The target is protein-N(pi)-phosphohistidine--D-fructose phosphotransferase.

Target sequence: MKIVGVAACITGVAHTYMAQEAIEQECKKRGYDVKVETQGGMGIENELSEDEIAEADVVILAIAIGIEGVERFEDKEDAGLVISLNPAEVVRDPAAIIDRAEKLAS

Starting nanobody, numbered sequentially along the chain: QVQLQESGGGLVQAGGSLRLSCKASGIVFLIKYTTWYRQAPGKERELVALILPDGDGATVDSVKGRFTISRDNVQNTVYLEMNNLKPEDTAVYYCNARLFGSTETYWGQGTQVTVSS

Co-folded model of the target and the binder:
């Protein structure tokens, strides 16, 4: 399974990385391919390409603010393959979020 | 590569304090961030705190105000200061390092924290 995501948090870079870390570690534990872009005080890091988004089975938007380039996910949104939630939710229970992703991709 | 060694765990009564240490060795200049996790018996490993090389760090909401993460870059050591400990904080605490340019992470062996009532 291939998962891509974006993490963007109001409170700072460390909180943004916590959301990225939570998604990536759960995906690695399950043997999934994962790439999480971050947007915040350091700008855009680990940016998702069009091909990476197109190849993904599910998109996770762990965001508390508006992000640059949200239109990149329109096709996945139209297909019902996007999970949107606050960064704190994914940090609290990453297994539940990846379980939701598995159900969407099935 | 990077190797991590945790220390500072032990048995403490509720309301007490402990300071955990995570000493890094190897190619430490490639560390993008260091994370503390914990795993209670029968539970999944959960994220507790994260710190960047410049000292910018954060904790999860469940320990906010009780736990503080910090670092000493001369000794390549990350600390988790745990105050007002509760029985639910009982777990094995692990540190983890994420490197720049890699999805690989490196784990320490863990240190046991036991909080008695």
């Amino acid at each position: 399974m291939k998962i891509v995501g974006v993490a963007a948090c109001i409170t700072g870079v460390a909180h943004t990385y916590m959301a990225q870390e939570a998604i990536e570690q759960e995906c690695k534990k399950r043997g999934y391919d994962v790439k999480v872009e971050t947007q915040g005080g350091m700008g855009i890091e680990n940016e998702l390409s069009e091909d990476e988004i197109a190849e993904a089975d599910v998109v996770i938007l762990a965001i508390a603010i508006g992000i640059e380039g949200v239109e990149r996910f329109e096709d996945k949104e139209d297909a019902g393959l996007v999970i949107s939630l606050n960064p704190a939710e994914v940090v609290r229970d990453p297994a539940a979020i990846i379980d939701r992703a598995e159900k969407l991709a099935s | 590569q990077v190797q991590l060694q945790e220390s500072g765990g032990g048995l403490v009564q509720a309301g007490g304090s402990l300071r955990l240490s995570c000493k890094a060795s190897g190619i430490v200049f490639l560390i993008k961030y260091t994370t503390w996790y914990r795993q209670a018996p029968g539970k999944e490993r959960e994220l507790v705190a994260l710190i960047l090389p410049d000292g910018d760090g954060a904790t999860v909401d469940s320990v906010k105000g009780r736990f503080t993460i910090s670092r000493d870059n001369v000794q390549n050591t990350v600390y988790l200061e745990m105050n007002n400990l509760k029985p639910e904080d009982t777990a094995v605490y692990y540190c983890n390092a994420r490197l720049f340019g890699s999805t690989e992470t490196y784990w320490g062996q863990g240190t046991q924290v036991t909080v008695s009532s």

All structures here are computer models, and their binding outcomes are predicted, not measured.

## Variant 1: Positions 50 and 52

In the binder's CDR2, Leu50 rests against the target's Ala14, Tyr17 and Met18, and Leu52 against Val13, Ala14 and Tyr17. Assume Leu50Tyr and Leu52Ile are introduced. Does binding drop?

Prediction: Yes, sharply. No reliable complex emerges. Tyrosine may be too bulky for this hydrophobic helical patch, though the pair leaves the cause open.

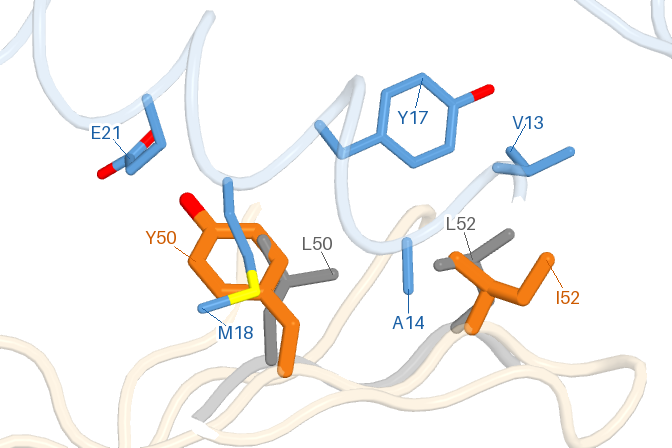
Leu50Tyr and Leu52Ile near target Val13, Ala14, Tyr17 and Met18, with old side chains gray, new ones orange and target residues blue. Here and below, any dashes link polar atoms that lie close in one sampled model; the text goes by what most predictions agree on, which may be fewer bonds.

## Variant 2: Positions 56 and 98

The binder's Asp56 (CDR2) grazes target Val13 and Ala14, while Arg98 (CDR3) forms a salt bridge with Glu24. Which way does affinity move with Asp56Gly and Arg98Trp?

Prediction: Downward. Trp98 packs and hydrogen-bonds with Glu21, and Gly56 only brushes Ala14. Losing the charge pair plausibly contributes.

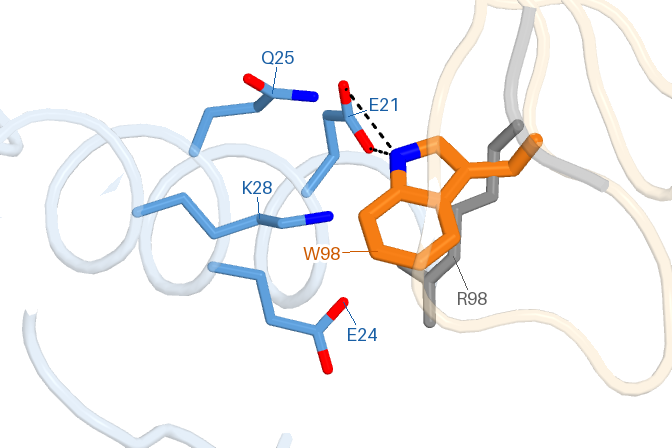
Arg98Trp beside target Glu21, Glu24, Gln25 and Lys28.

## Variant 3: Position 32

Lys32, in CDR1, lies against the target's Tyr17. Is Lys32Ala a stronger or weaker binder than the parent?

Prediction: Weaker. Alanine makes no lasting contact, and neighboring Tyr33 stops packing against target Glu21. Lysine's long chain probably both covers the Tyr17 ring and steadies its neighbor.

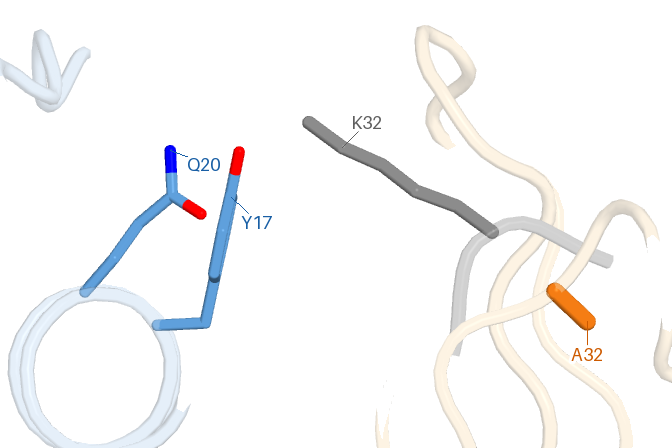
Lys32Ala beside target Tyr17 and Gln20.

## Variant 4: Positions 57 and 59

In CDR2, Gly57 skims the target's Ala14, and Thr59 skims His15 and Met18. With Gly57Phe and Thr59Ser, should we expect improvement?

Prediction: No meaningful change. Both positions stay peripheral. The binder's Asp56 gains a hydrogen bond to the Ala14 backbone and Ala58 settles against Met18, without evident net benefit. The parent stays.

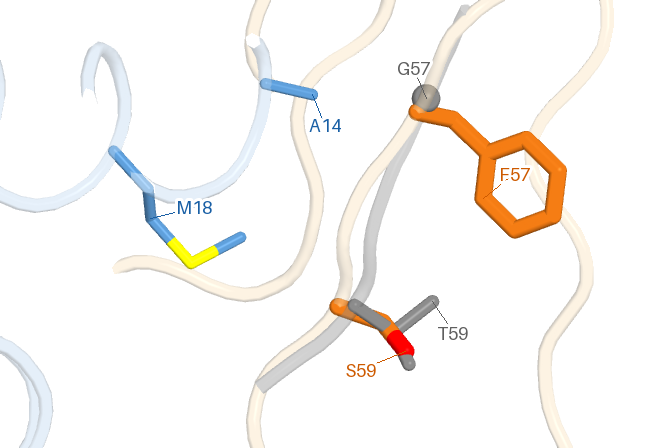
Gly57Phe and Thr59Ser near target Ala14 and Met18.

## Variant 5: Positions 32 and 56

The binder's Lys32 leans on target Tyr17, and Asp56 lightly touches Val13 and Ala14. Would Lys32Met and Asp56Tyr hurt binding?

Prediction: Yes, badly. The model finds no convincing pose. Both edits remove a charge, and tyrosine may crowd the start of the target helix, but either could be responsible.

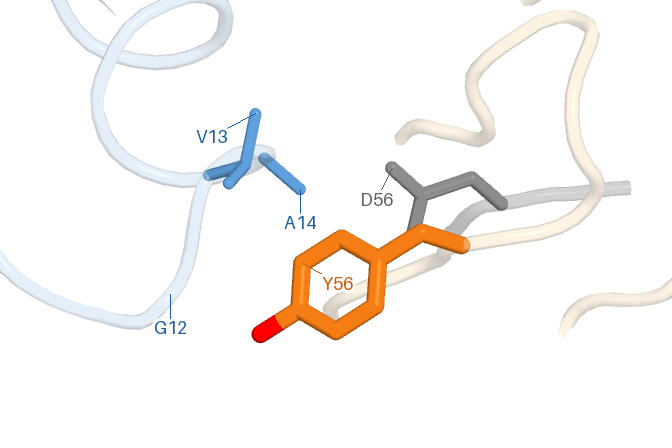
Asp56Tyr near target Gly12, Val13 and Ala14.

## Variant 6: Positions 50 and 96

The binder's Leu50 covers target Ala14, Tyr17 and Met18, while Asn96 (CDR3) just reaches Glu21 and Gln25. Does the variant with Leu50Asp and Asn96Asp hold on more tightly?

Prediction: Seemingly not; its grip loosens greatly, leaving no dependable pose. One carboxylate would face a greasy patch and the other the acidic Glu21, both probably unfavorable.

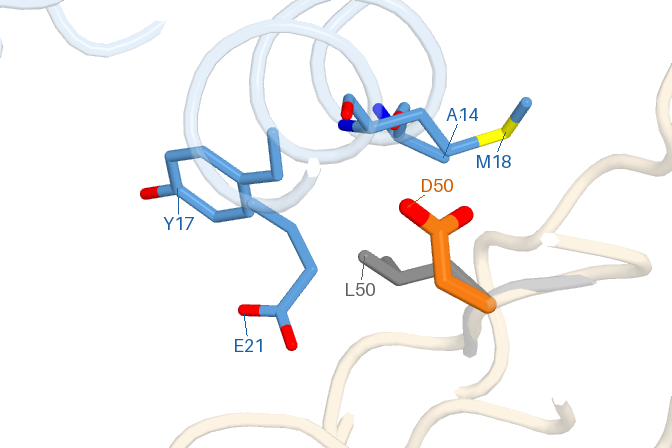
Leu50Asp, overlaid on the parent's pose, with target Ala14, Tyr17, Met18 and Glu21.

## Variant 7: Positions 33 and 56

Tyr33 (CDR1) packs against the target's Tyr17 and Glu21 and hydrogen-bonds to Glu21; Asp56 grazes Val13 and Ala14. Assume Tyr33Ser and Asp56Glu are made. Does binding drop?

Prediction: Yes, it drops. Ser33 retains only a faint touch on Tyr17. Glu56 packs against Val13 and Ala14 and hydrogen-bonds to their backbone, so the missing ring is the likelier cause.

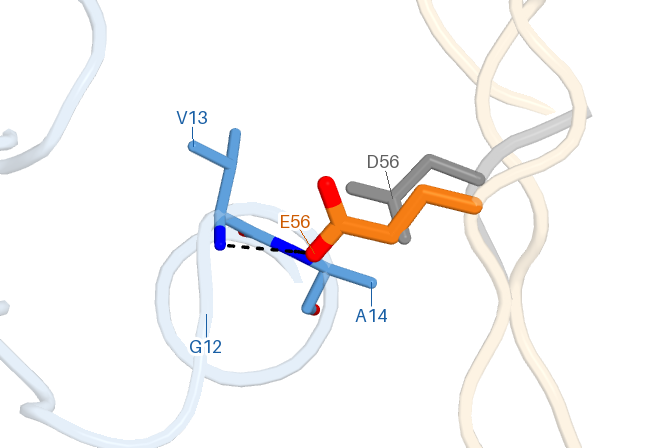
Asp56Glu beside target Gly12, Val13 and Ala14.

## Variant 8: Positions 32 and 96

The binder's Lys32 contacts target Tyr17, and Asn96 sits at the fringe of Glu21 and Gln25. Where does affinity go with Lys32Ser and Asn96Tyr?

Prediction: Down. Tyr96 hydrogen-bonds to Glu21 and Gln25, and Asp56 to the target backbone. But Ser32 loses Tyr17, Leu47 loses Glu21 and Leu52 loses Ala14. The polar gains apparently cannot repay the lost packing.

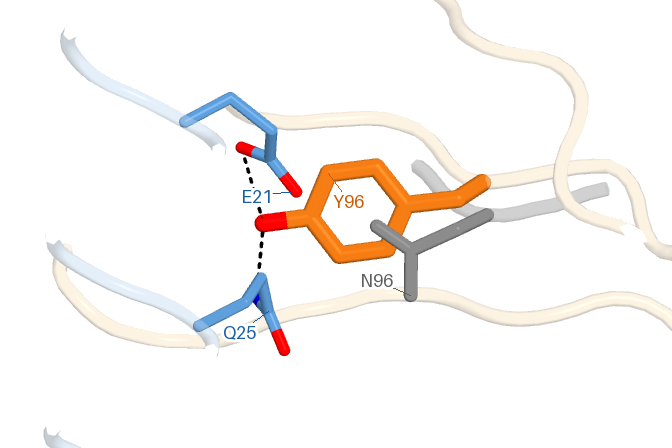
Asn96Tyr beside target Glu21 and Gln25.

## Variant 9: Positions 33 and 52

The binder's Tyr33 engages target Tyr17 and Glu21, and Leu52 meets Val13, Ala14 and Tyr17. Do Tyr33Trp and Leu52Trp make a stronger or weaker binder?

Prediction: Much weaker. No credible binding arrangement appears. Two large indole rings probably overfill the space around Tyr17.

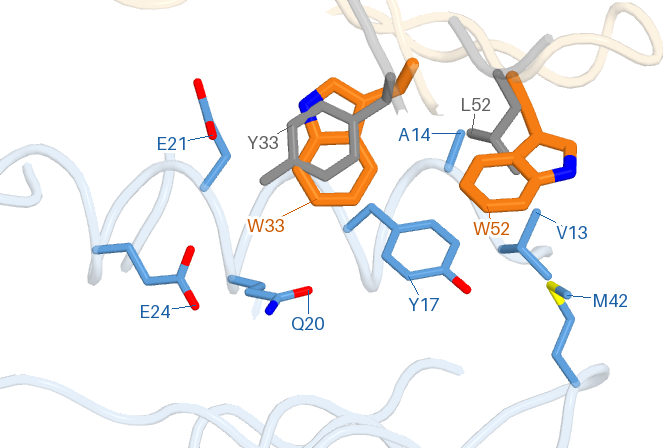
Tyr33Trp and Leu52Trp among target residues including Val13, Ala14, Tyr17 and Glu21.

## Variant 10: Positions 57 and 105

The binder's Gly57 brushes target Ala14, and Thr105 (CDR3) hydrogen-bonds to Gln25. Should we expect improvement from Gly57Tyr and Thr105Ser?

Prediction: Yes, and this becomes the parent. Ser105 keeps the hydrogen bond, while Tyr57 only skims Ala14 and His15. Elsewhere, Asp56 bonds to the Ala14 backbone, Ala58 meets Met18, and Arg98 adds a salt bridge to Glu21. That bridge, not gained in variant 4, may explain the difference.

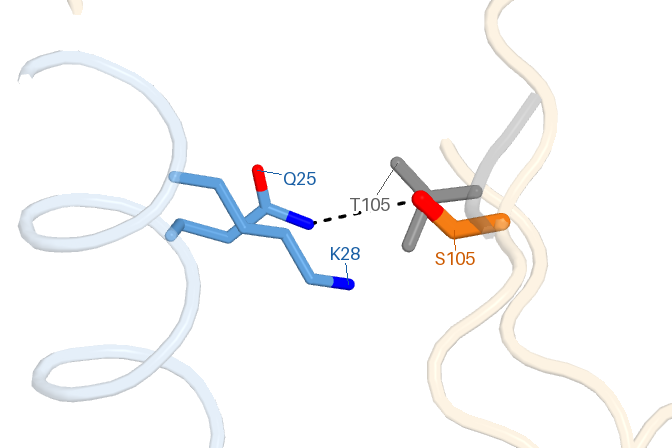
Thr105Ser beside target Gln25 and Lys28.

## Variant 11: Positions 56 and 103

The binder's Asp56 now hydrogen-bonds to the target's Ala14 backbone, and Thr103 (CDR3) makes a backbone hydrogen bond with Lys28. Would Asp56Glu and Thr103Ile hurt binding?

Prediction: No, they should help, and both carry forward. Ile103 preserves the backbone bond, and Lys32 gains a hydrogen bond to target Gln20. Glu56 packs against Val13 and Ala14 and bonds to the backbone of both. Its longer reach may suit the free amide groups where a helix begins, though Ile103 could share the credit.

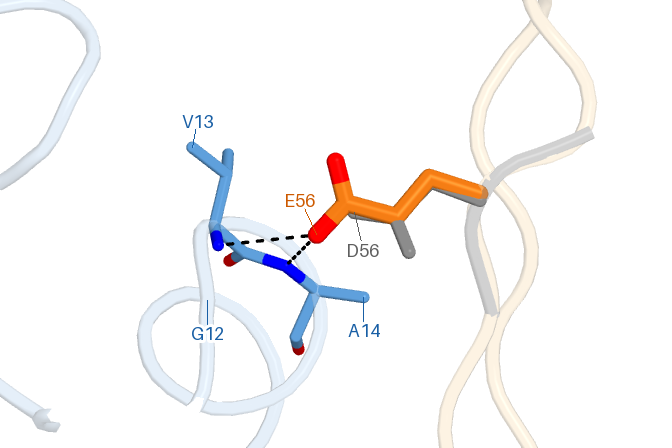
Asp56Glu next to target Gly12, Val13 and Ala14.

## Variant 12: Position 35

Thr35, in CDR1, makes only glancing contact with the target's Glu21. Does Thr35Val hold on more tightly?

Prediction: Seemingly not; its grip stays similar. Valine packs against Glu21, but a similarly sized nonpolar group probably offers an acid little. The parent keeps threonine.

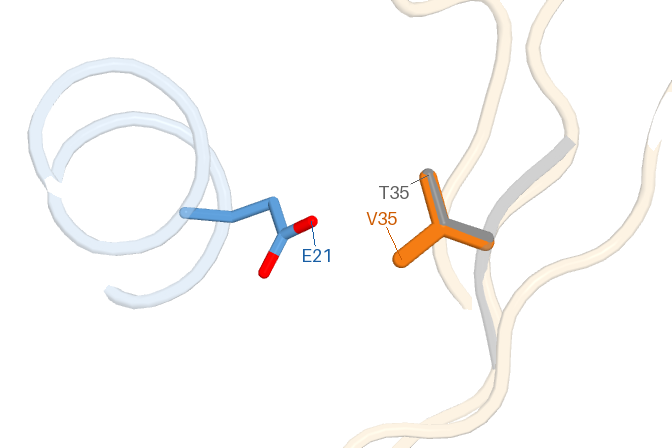
Thr35Val beside target Glu21.

## Variant 13: Positions 52 and 59

The binder's Leu52 sits against target Val13, Ala14 and Tyr17, while Thr59 grazes Met18. Assume Leu52Asp and Thr59Arg are introduced. Does binding drop?

Prediction: Yes, it falls. Asp52 keeps only Tyr17, Arg59 stays marginal, and Glu56 loses its backbone bonds. Lys32 trades Gln20 for a salt bridge with target Glu45. A charge on the hydrophobic patch likely unsettles CDR2.

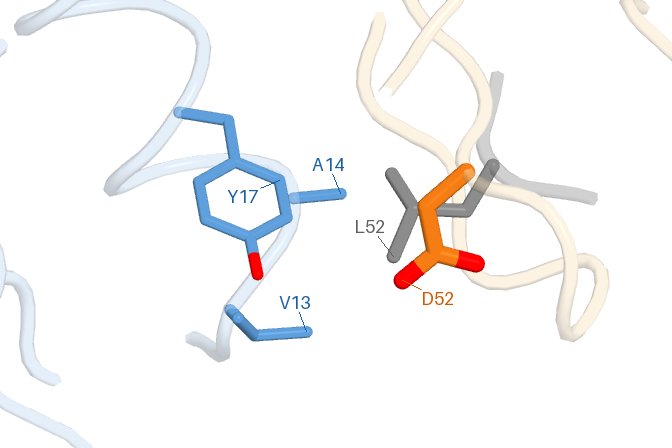
Leu52Asp near target Val13, Ala14 and Tyr17.

## Variant 14: Positions 33 and 56

The binder's Tyr33 contacts target Tyr17 and Glu21, and Glu56 holds Val13 and Ala14. Which way does affinity move with Tyr33Arg and Glu56Asp?

Prediction: Downward. Arg33 keeps the packing, bonds to Gln20 and forms salt bridges with Glu21 and Glu24. However, Asp56 retains only the Ala14 backbone bond, and Lys32 loses Gln20. The shorter acid, the missing ring or both may outweigh the new charge pairs.

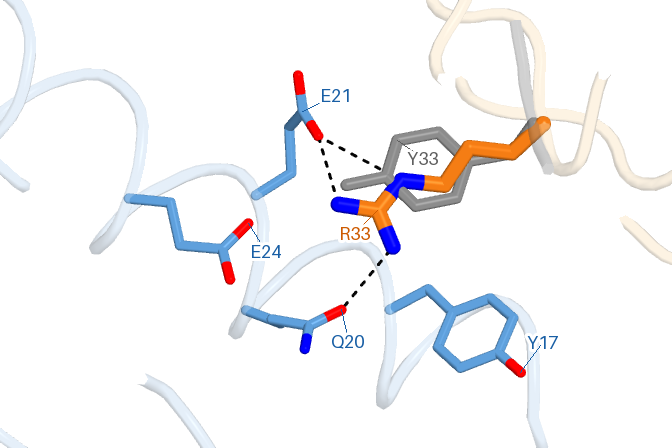
Tyr33Arg among target Tyr17, Gln20, Glu21 and Glu24.

## Variant 15: Positions 52 and 58

In CDR2, Leu52 touches the target's Val13, Ala14 and Tyr17, and Ala58 touches Ala14, His15 and Met18. Is the variant with Leu52Ile and Ala58Gly stronger or weaker?

Prediction: Stronger, making it the new parent. Ile52 keeps Val13 and Tyr17, while Gly58 largely withdraws, so the contacts don't explain the gain. Isoleucine's acceptance here points toward Leu50Tyr as the problem in variant 1.

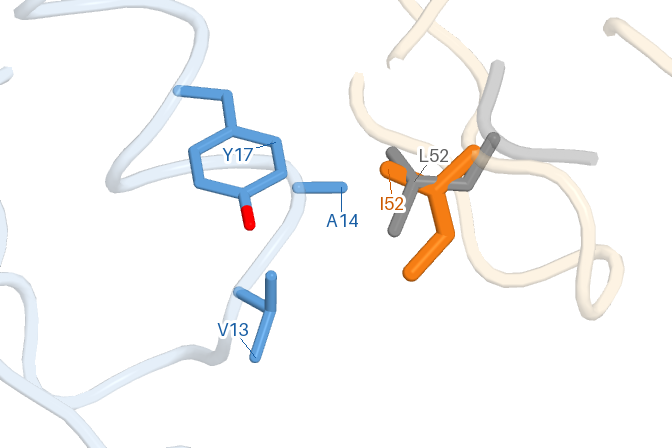
Leu52Ile beside target Val13, Ala14 and Tyr17.

## Variant 16: Positions 33 and 50

The binder's Tyr33 hydrogen-bonds to target Glu21 and shares Tyr17 with Leu50, which also covers Ala14 and Met18. Should we expect improvement from Tyr33Glu and Leu50Tyr?

Prediction: No, expect a steep decline. The complex cannot be modelled with confidence. Glu33 would likely repel Glu21, and Tyr50 may again be too large.

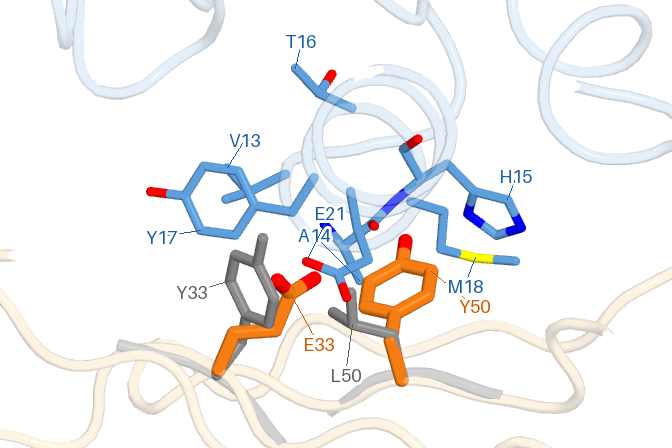
Tyr33Glu and Leu50Tyr, overlaid on the parent's pose, near target residues including Ala14, Tyr17, Met18 and Glu21.

## Variant 17: Position 100

Phe100, in CDR3, has no persistent contact with the target. Would Phe100Lys hurt binding?

Prediction: No, it should help, and the edit is kept. Lys100 makes no stable contact either, so the interface gives no direct explanation. Long-range attraction to the target's acidic residues is one possibility.

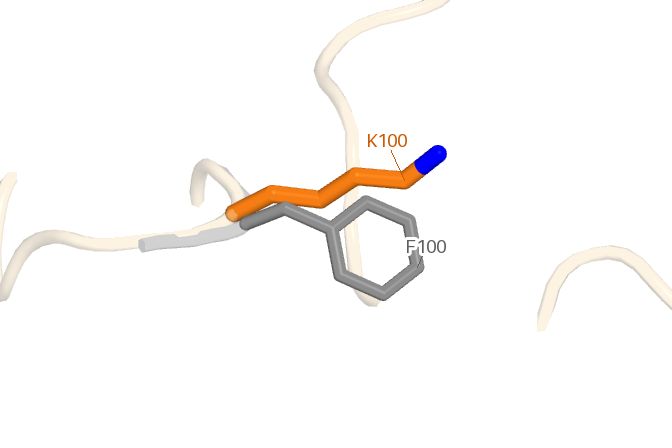
Phe100Lys, with no target residue close enough to draw.

## What the target wants

The best design carries Leu52Ile, Asp56Glu, Gly57Tyr, Ala58Gly, Phe100Lys, Thr103Ile and Thr105Ser. It is predicted to bind far better than the starting nanobody, with a confidently modelled interface.

Final sequence: QVQLQESGGGLVQAGGSLRLSCKASGIVFLIKYTTWYRQAPGKERELVALIIPDGEYGTVDSVKGRFTISRDNVQNTVYLEMNNLKPEDTAVYYCNARLKGSIESYWGQGTQVTVSS

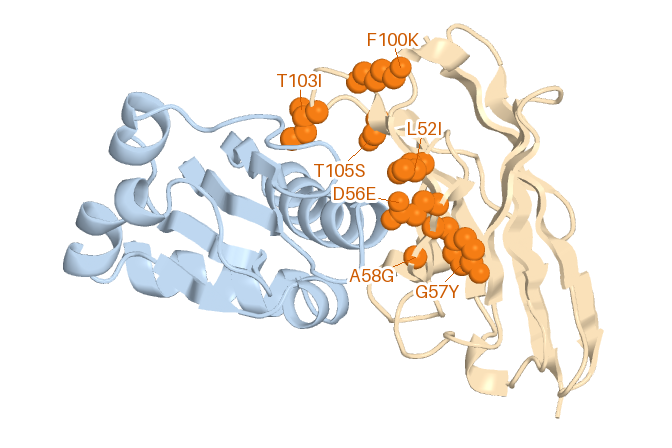
The final complex, with the target pale blue, the binder pale orange and side chains that differ from the start as orange spheres.

The predictions favor medium-sized aliphatic side chains over the target's Val13, Ala14, Tyr17 and Met18: leucine at binder position 50 and isoleucine or leucine at 52, supported by framework Leu47. They also favor keeping Lys32 and Tyr33 against Tyr17, and glutamate at 56 to meet the backbone of Val13 and Ala14.

Farther along the helix, the modelled partners are polar. The binder's Tyr33 and Tyr37 hydrogen-bond to Glu21, Arg98 pairs with Glu24, and Glu44 with Lys29. Ile103 packs against Glu24 and makes a backbone bond with Lys28, while Ser105's small hydroxyl reaches Gln25 and Lys28. Away from direct contact, lysine is preferred to phenylalanine at 100.

The predictions argue against aromatic bulk or acids at binder positions 50 and 52, acids facing target Glu21, and shortening Lys32 or replacing Tyr33, although most of this evidence comes from paired edits. Extra hydrogen bonds and salt bridges did not raise predicted affinity when they came at the cost of the hydrophobic packing.